Substitutions in a minibinder against a DUF6924 protein

The target is a DUF6924 domain-containing protein from Micromonospora zhanjiangensis.

Target sequence: MTSQPVTYGAPILRTDFSADSAWAALCAAVAGAADDGEGPDCVSDPEYDGLTVEELVAVGRDDRDCAYAFVADRRTMTDPELSVLVVDLDREPGRTFRAVPSLLIAIDGNLSSSGVDFHRYAESIDADGVLRVLR

Starting binder: MTVAEKLIALFAKQLIKFFKKLIERAEGEVKEELETALEEFREIIRRFKRGELTLEEAQDYIGKYMRKAKELNKRMQ

The predicted pose of the binder on its target:
Amino acid sequence: MTSQPVTYGAPILRTDFSADSAWAALCAAVAGAADDGEGPDCVSDPEYDGLTVEELVAVGRDDRDCAYAFVADRRTMTDPELSVLVVDLDREPGRTFRAVPSLLIAIDGNLSSSGVDFHRYAESIDADGVLRVLR
Amino acid sequence: MTVAEKLIALFAKQLIKFFKKLIERAEGEVKEELETALEEFREIIRRFKRGELTLEEAQDYIGKYMRKAKELNKRMQ
């Protein structure tokens, strides 16, 4: 057994409330990938309905912190793969990429430990803008 | 409470959870530094909830304490 770094547990912010079943499926997929319940935290507050990346950045931005957030938006809710928006709040605030749910725990761990810089993920996406495999 | 204030409270809650996870794993001097930092941060959040800090001030403190938590986490490795 190797020691694992402690993960931040970044929020997955629900910003579209049109499809409760898709939201439930996303949260189940993230929980199913977690060991011992660690990982990103699903947050479903109707006051965030329609929250934009620009608004999120205005509140969460920090130039020197490895801050980031996950956003489950309209595209997440209608995507068969449930791809989640990953938002930089630090080095390049507002820079994003999409990732499939099975990768979110690893991304959370790597970003929270500074093991991988955000831009490295953003540069590694598939042609359609979605990260499906960690390299 | 505005959306911005709710987001600040959410980020603060997540950072407190992170500190608690770190404290559970930490030993010695690092654990003591984490406990001190957590208590300091809890007081800052209480001040924010009382209206004694602007949104910008609360954001700056969250960033400061996140950096501190990550630095101490590295020392545990």

All structures and binding changes here are computed predictions, not measurements.

Step 1. What does L7E + I62V + Q77E do to the starting binder, our first incumbent? Result: predicted affinity falls sharply. Binder L7, on helix 1, lies against target Y48, L51, L56 and V59, while I62 and Q77 make little or no contact. The variant cannot be placed reliably, plausibly because glutamate brings charge into a greasy patch.

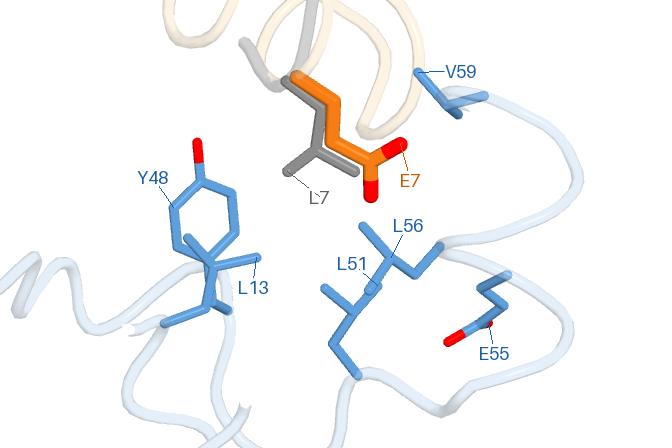
L7E overlaid on the earlier pose near target Y48, L56 and V59, with the old side chain gray, the new orange and target residues blue. Each close-up shows one of several predicted models, with close polar atoms joined by dashes; the text follows the consensus of the predictions, so the two can differ.

Step 2. How does K6R + L7W + L15A, all on helix 1, fare? Result: it is expected to hurt badly. Binder K6 forms salt bridges with target D45 and E47, and L15 only grazes target Y8. Arginine keeps the charge, so tryptophan crowding the L7 site is a reasonable suspect, but the variant's pose is too uncertain to tell.

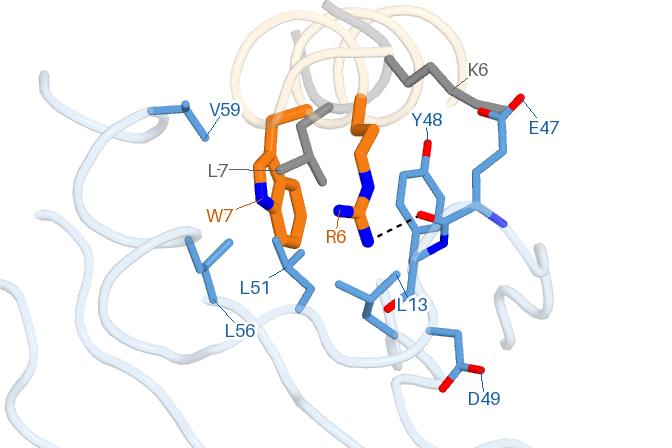
L7W and K6R near target E47, Y48 and L56.

Step 3. What if L7E comes with helix 3 substitutions, as L7E + K64A + R67E? Result: predicted affinity again decreases steeply, with no dependable pose. Binder K64 has no lasting contact, but R67 rests against target D65, which could repel a glutamate. That may compound the cost of charge at position 7.

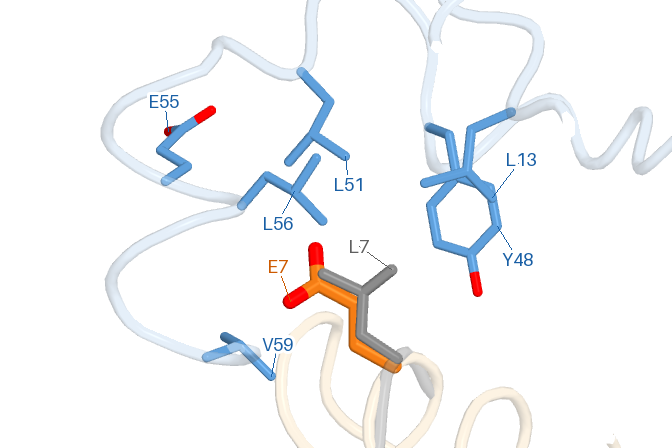
L7E overlaid on the earlier pose near target Y48, L51 and L56.

Step 4. What follows from the conservative set L10I + F11L + I62V? Result: a large fall in predicted affinity. Binder L10 meets target P11 and V43, and F11 meets target L56 and G60. Both positions stay hydrophobic, yet no clear binding mode emerges, suggesting that shape matters too.

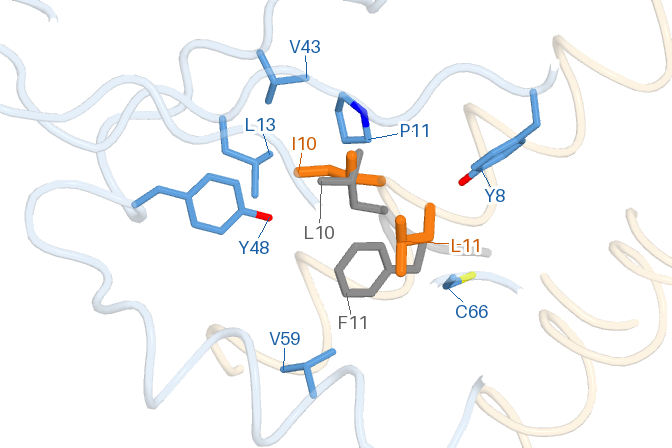
L10I and F11L near target P11, V43 and V59.

Step 5. How about L10F + K21R + E29N? Result: predicted affinity falls far, and placement becomes unreliable. Phenylalanine may be too bulky beside target P11 and V43. Arginine could also disturb binder K21's hydrogen bond to the target T7 backbone and its salt bridge with target E38. Binder E29, on helix 2, has no regular contact.

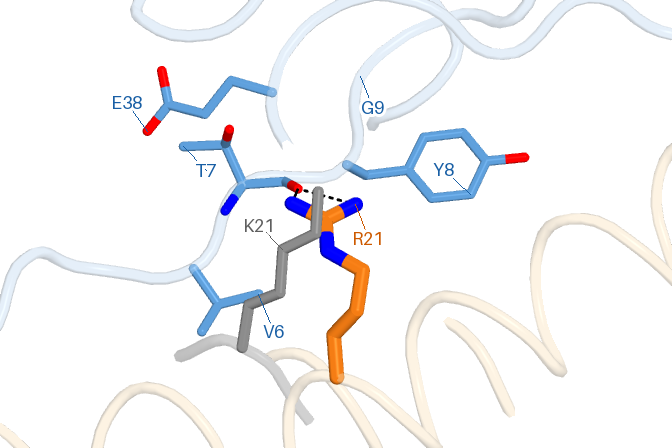
K21R near target V6, T7 and E38.

Step 6. What does L7A do alone? Result: it is expected to hurt greatly. This single substitution is enough to unsettle the modelled complex. Alanine adds neither charge nor bulk, so the likely cause is losing leucine's reach into the patch formed by target Y48, L51, L56 and V59.

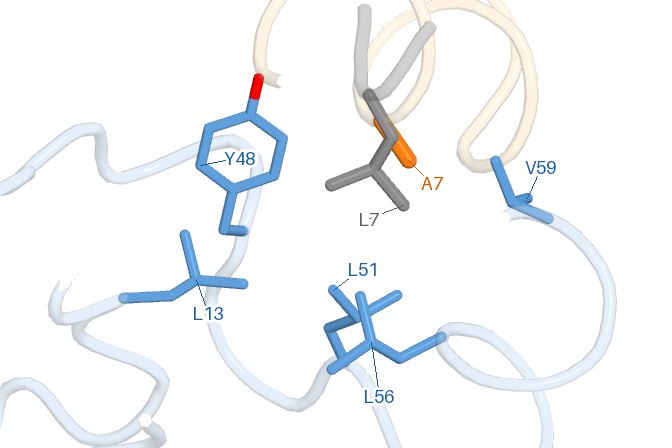
L7A near target Y48, L51, L56 and V59.

Step 7. Where does V3E + Q59F + M66K lead? Result: predicted affinity decreases heavily, leaving the pose unresolved. Binder V3 leans on target Y48. On helix 3, Q59 hydrogen-bonds to the backbone of target A58 and V59, and M66 touches target Y8 and D65. Charging the nonpolar positions or removing glutamine's polar group could each be costly.

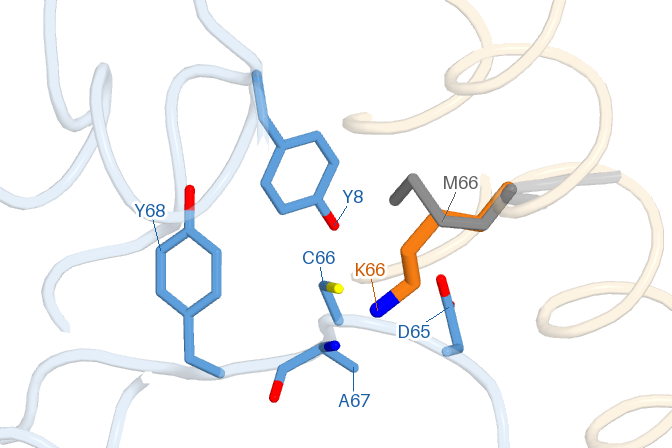
M66K overlaid on the earlier pose near target Y8 and D65.

Step 8. What happens with K6Q + F11V + F18I? Result: predicted affinity falls steeply, and no trustworthy complex appears. Glutamine cannot form K6's salt bridges. Smaller side chains probably also cover less surface where binder F11 meets target L56 and G60, and where F18 lies along target V6, T7 and Y8.

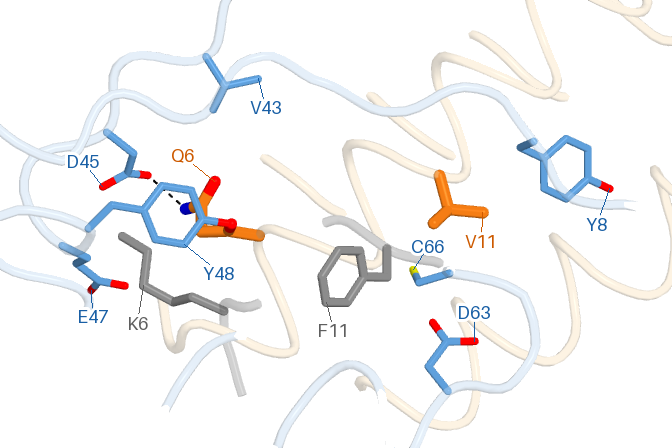
K6Q and F11V near target Y8, D45, E47 and Y48.

Step 9. What about D60Y, on helix 3? Result: predicted affinity rises, and this variant becomes the incumbent. Neither aspartate nor tyrosine holds a steady target contact, although binder L10 now reaches target L13. Removing negative charge near an acidic target might help, but the contacts do not explain the gain.

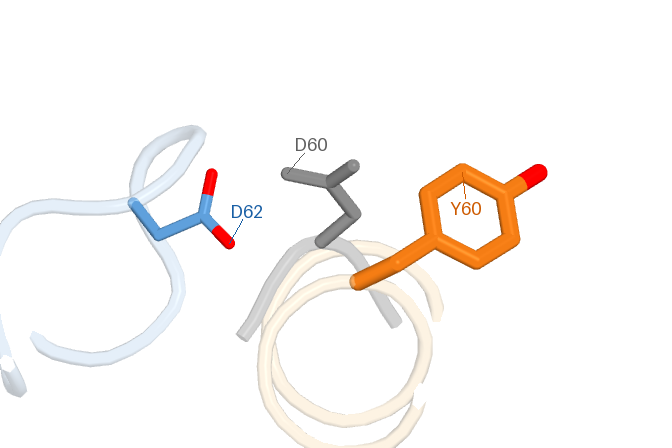
D60Y with target D62.

Step 10. With Y60 in place, how does K6Q + L10K + L22D fare? Result: it is expected to hurt severely, and the pose becomes uncertain. Binder position 6 loses the charge that pairs with target D45. Charges also arrive where binder L10 meets target P11, L13 and V43, and where L22 meets target V6, probably poor settings for them.

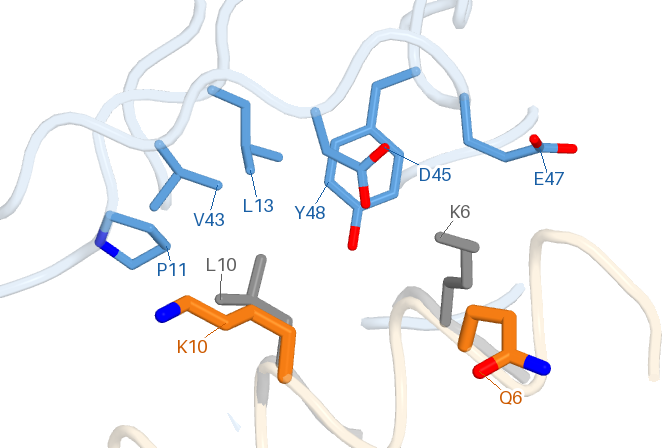
L10K and K6Q overlaid on the earlier pose near target P11, V43 and D45.

Step 11. What does M1G + L7R + I8H do? Result: predicted affinity decreases sharply, without a credible pose. Binder M1 only brushes target E47, while I8 rests on target V59. Arginine seems no better suited than glutamate to the hydrophobic patch around position 7, though the accompanying substitutions may contribute.

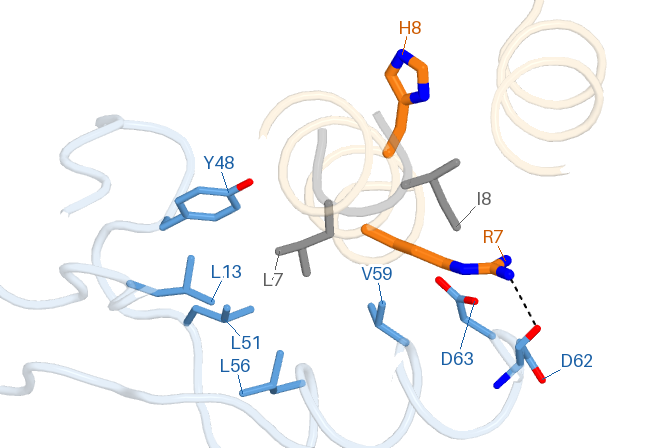
L7R and I8H near target Y48, L56 and V59.

Step 12. How does A9L + L10V + R25H compare? Result: predicted affinity increases, giving a new incumbent. Binder V10 keeps target P11 and V43 and trades L13 for Y48. Binder L7 picks up target L13, and F11 gains target P11 and A69, so the smaller valine may let its neighbours settle in. H25 stays against target V6 but loses arginine's hydrogen bond to the target Q4 backbone, and L9 makes no lasting contact. No substitution can be credited individually.

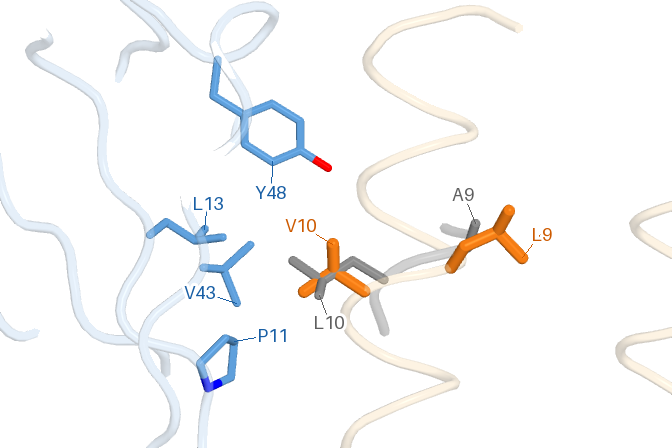
L10V and A9L near target P11, L13, V43 and Y48.

Step 13. What comes of adding I8L + K20E + K49E? Result: it is expected to help, and all three are carried forward. Binder L8 merely skims target V59, and positions 20 and 49 have no steady contact before or after. Binder L7 gains contact with target L56 and a backbone hydrogen bond to target Y48. Meanwhile binder K6, R67 and K70 lose packing against target Y48, D65 and S112, respectively. The helix may sit slightly differently, but the source of the gain is unclear.

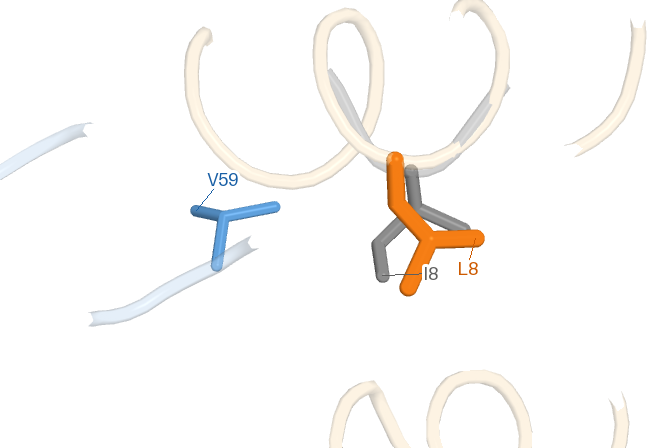
I8L beside target V59.

Step 14. What does L7G do to this incumbent? Result: predicted affinity falls drastically, and the binder has no settled position. Glycine leaves no side chain for target L13, Y48, L56 and V59, and may weaken the helix. Like alanine, it points to a need for leucine's bulk.

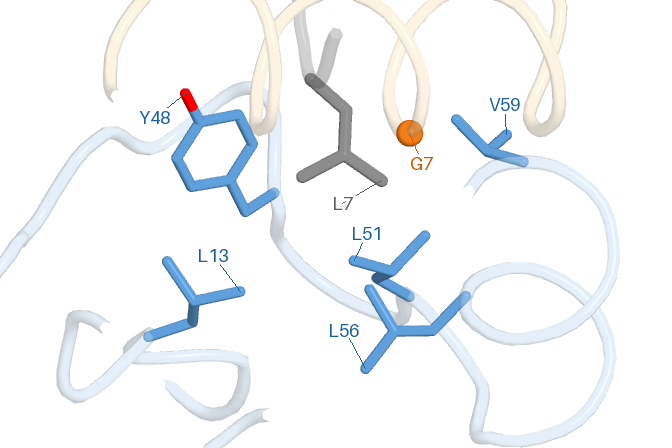
L7G near target L13, Y48, L56 and V59.

Step 15. And L8T + Q59K + R67K? Result: predicted affinity decreases, so the incumbent stays. Binder T8 still grazes target V59, and K59 preserves the hydrogen bonds to the target A58 and V59 backbone. However, binder K67 sits near the likewise positive target R64, and L7 loses its L56 contact and Y48 hydrogen bond. Either change could outweigh binder K6 regaining its packing against target Y48.

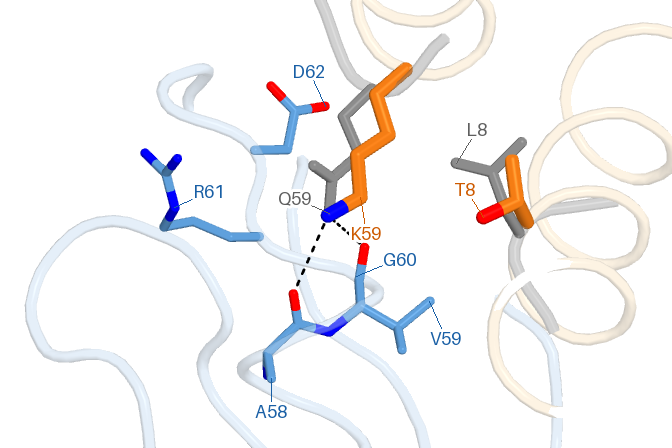
Q59K and L8T near target A58, V59 and G60.

Step 16. How does K6F + Q14R + R67K fare? Result: it is expected to hurt a great deal, with no reliable placement. Phenylalanine gives up binder K6's salt bridges, and K67 may again face target R64. Binder Q14 fits against target Y8 and P11 while hydrogen-bonding to target D41 and the G9 backbone, an arrangement arginine may be too long to reproduce.

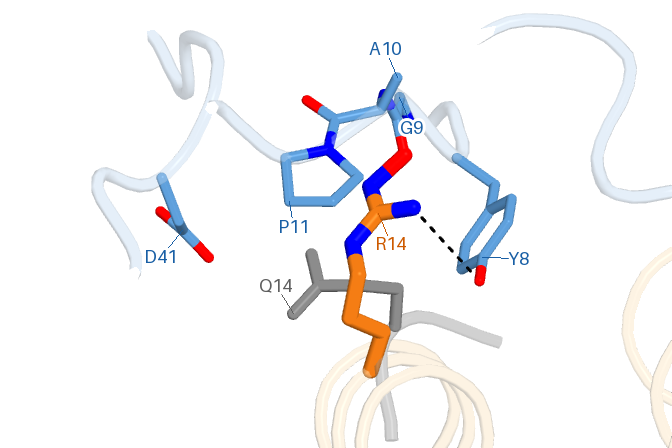
Q14R near target Y8, G9, P11 and D41.

Step 17. What about K6L + V10I + K21H? Result: predicted affinity falls a long way, and the pose is doubtful. Leucine cannot pair with target D45 and E47, and isoleucine may crowd target P11, V43 and Y48. Histidine may fall short of the target T7 and G37 backbone that binder K21 hydrogen-bonds to.

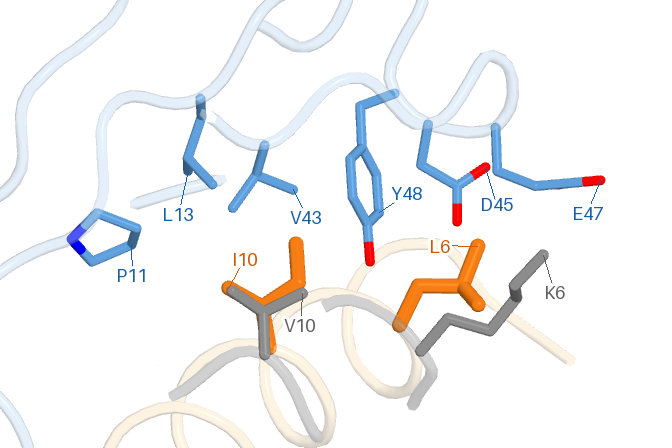
V10I and K6L near target P11, V43, D45 and E47.

Step 18. What does A4K, on helix 1, do alone? Result: predicted affinity decreases, and the incumbent stands. Lysine presses against target V59, which alanine only brushes. Binder K21 gains a hydrogen bond to the target Y8 backbone, and R67 regains target D65. These added contacts do not explain the decline, though charge beside a hydrophobic residue might.

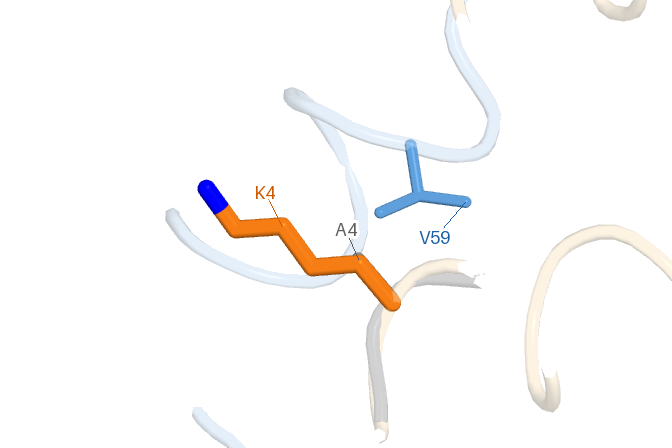
A4K beside target V59.

The best design overall comes from step 13 and carries I8L + A9L + L10V + K20E + R25H + K49E + D60Y. Its modelled interface is confident, and its predicted affinity is far above the starting binder's.

Final binder: MTVAEKLLLVFAKQLIKFFEKLIEHAEGEVKEELETALEEFREIIRRFERGELTLEEAQYYIGKYMRKAKELNKRMQ

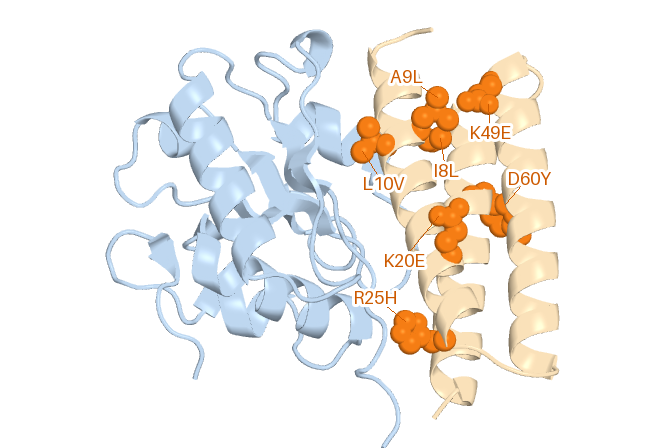
The final complex, with the target pale blue, the binder pale orange and side chains that differ from the start as orange spheres.

The predictions favor a hydrophobic face on binder helix 1. The clearest requirement is leucine at position 7, against target L13, Y48, L56 and V59. Beside it, the best design uses a compact valine at 10 and phenylalanine at 11, while F18, L22 and H25 cover target V6.

Polar binder residues surround this face: K6 pairs with target D45 and E47, Q14 and K17 engage target D41, and K21 and Q59 hydrogen-bond to target backbone. The predictions also favor tyrosine over aspartate at binder position 60, for unclear reasons.

They argue against shrinking position 7 and against lysine at 4. More tentatively, because these substitutions come only in groups, they disfavor charge or extra bulk at 7 and 10, smaller side chains at 11, and replacing K6.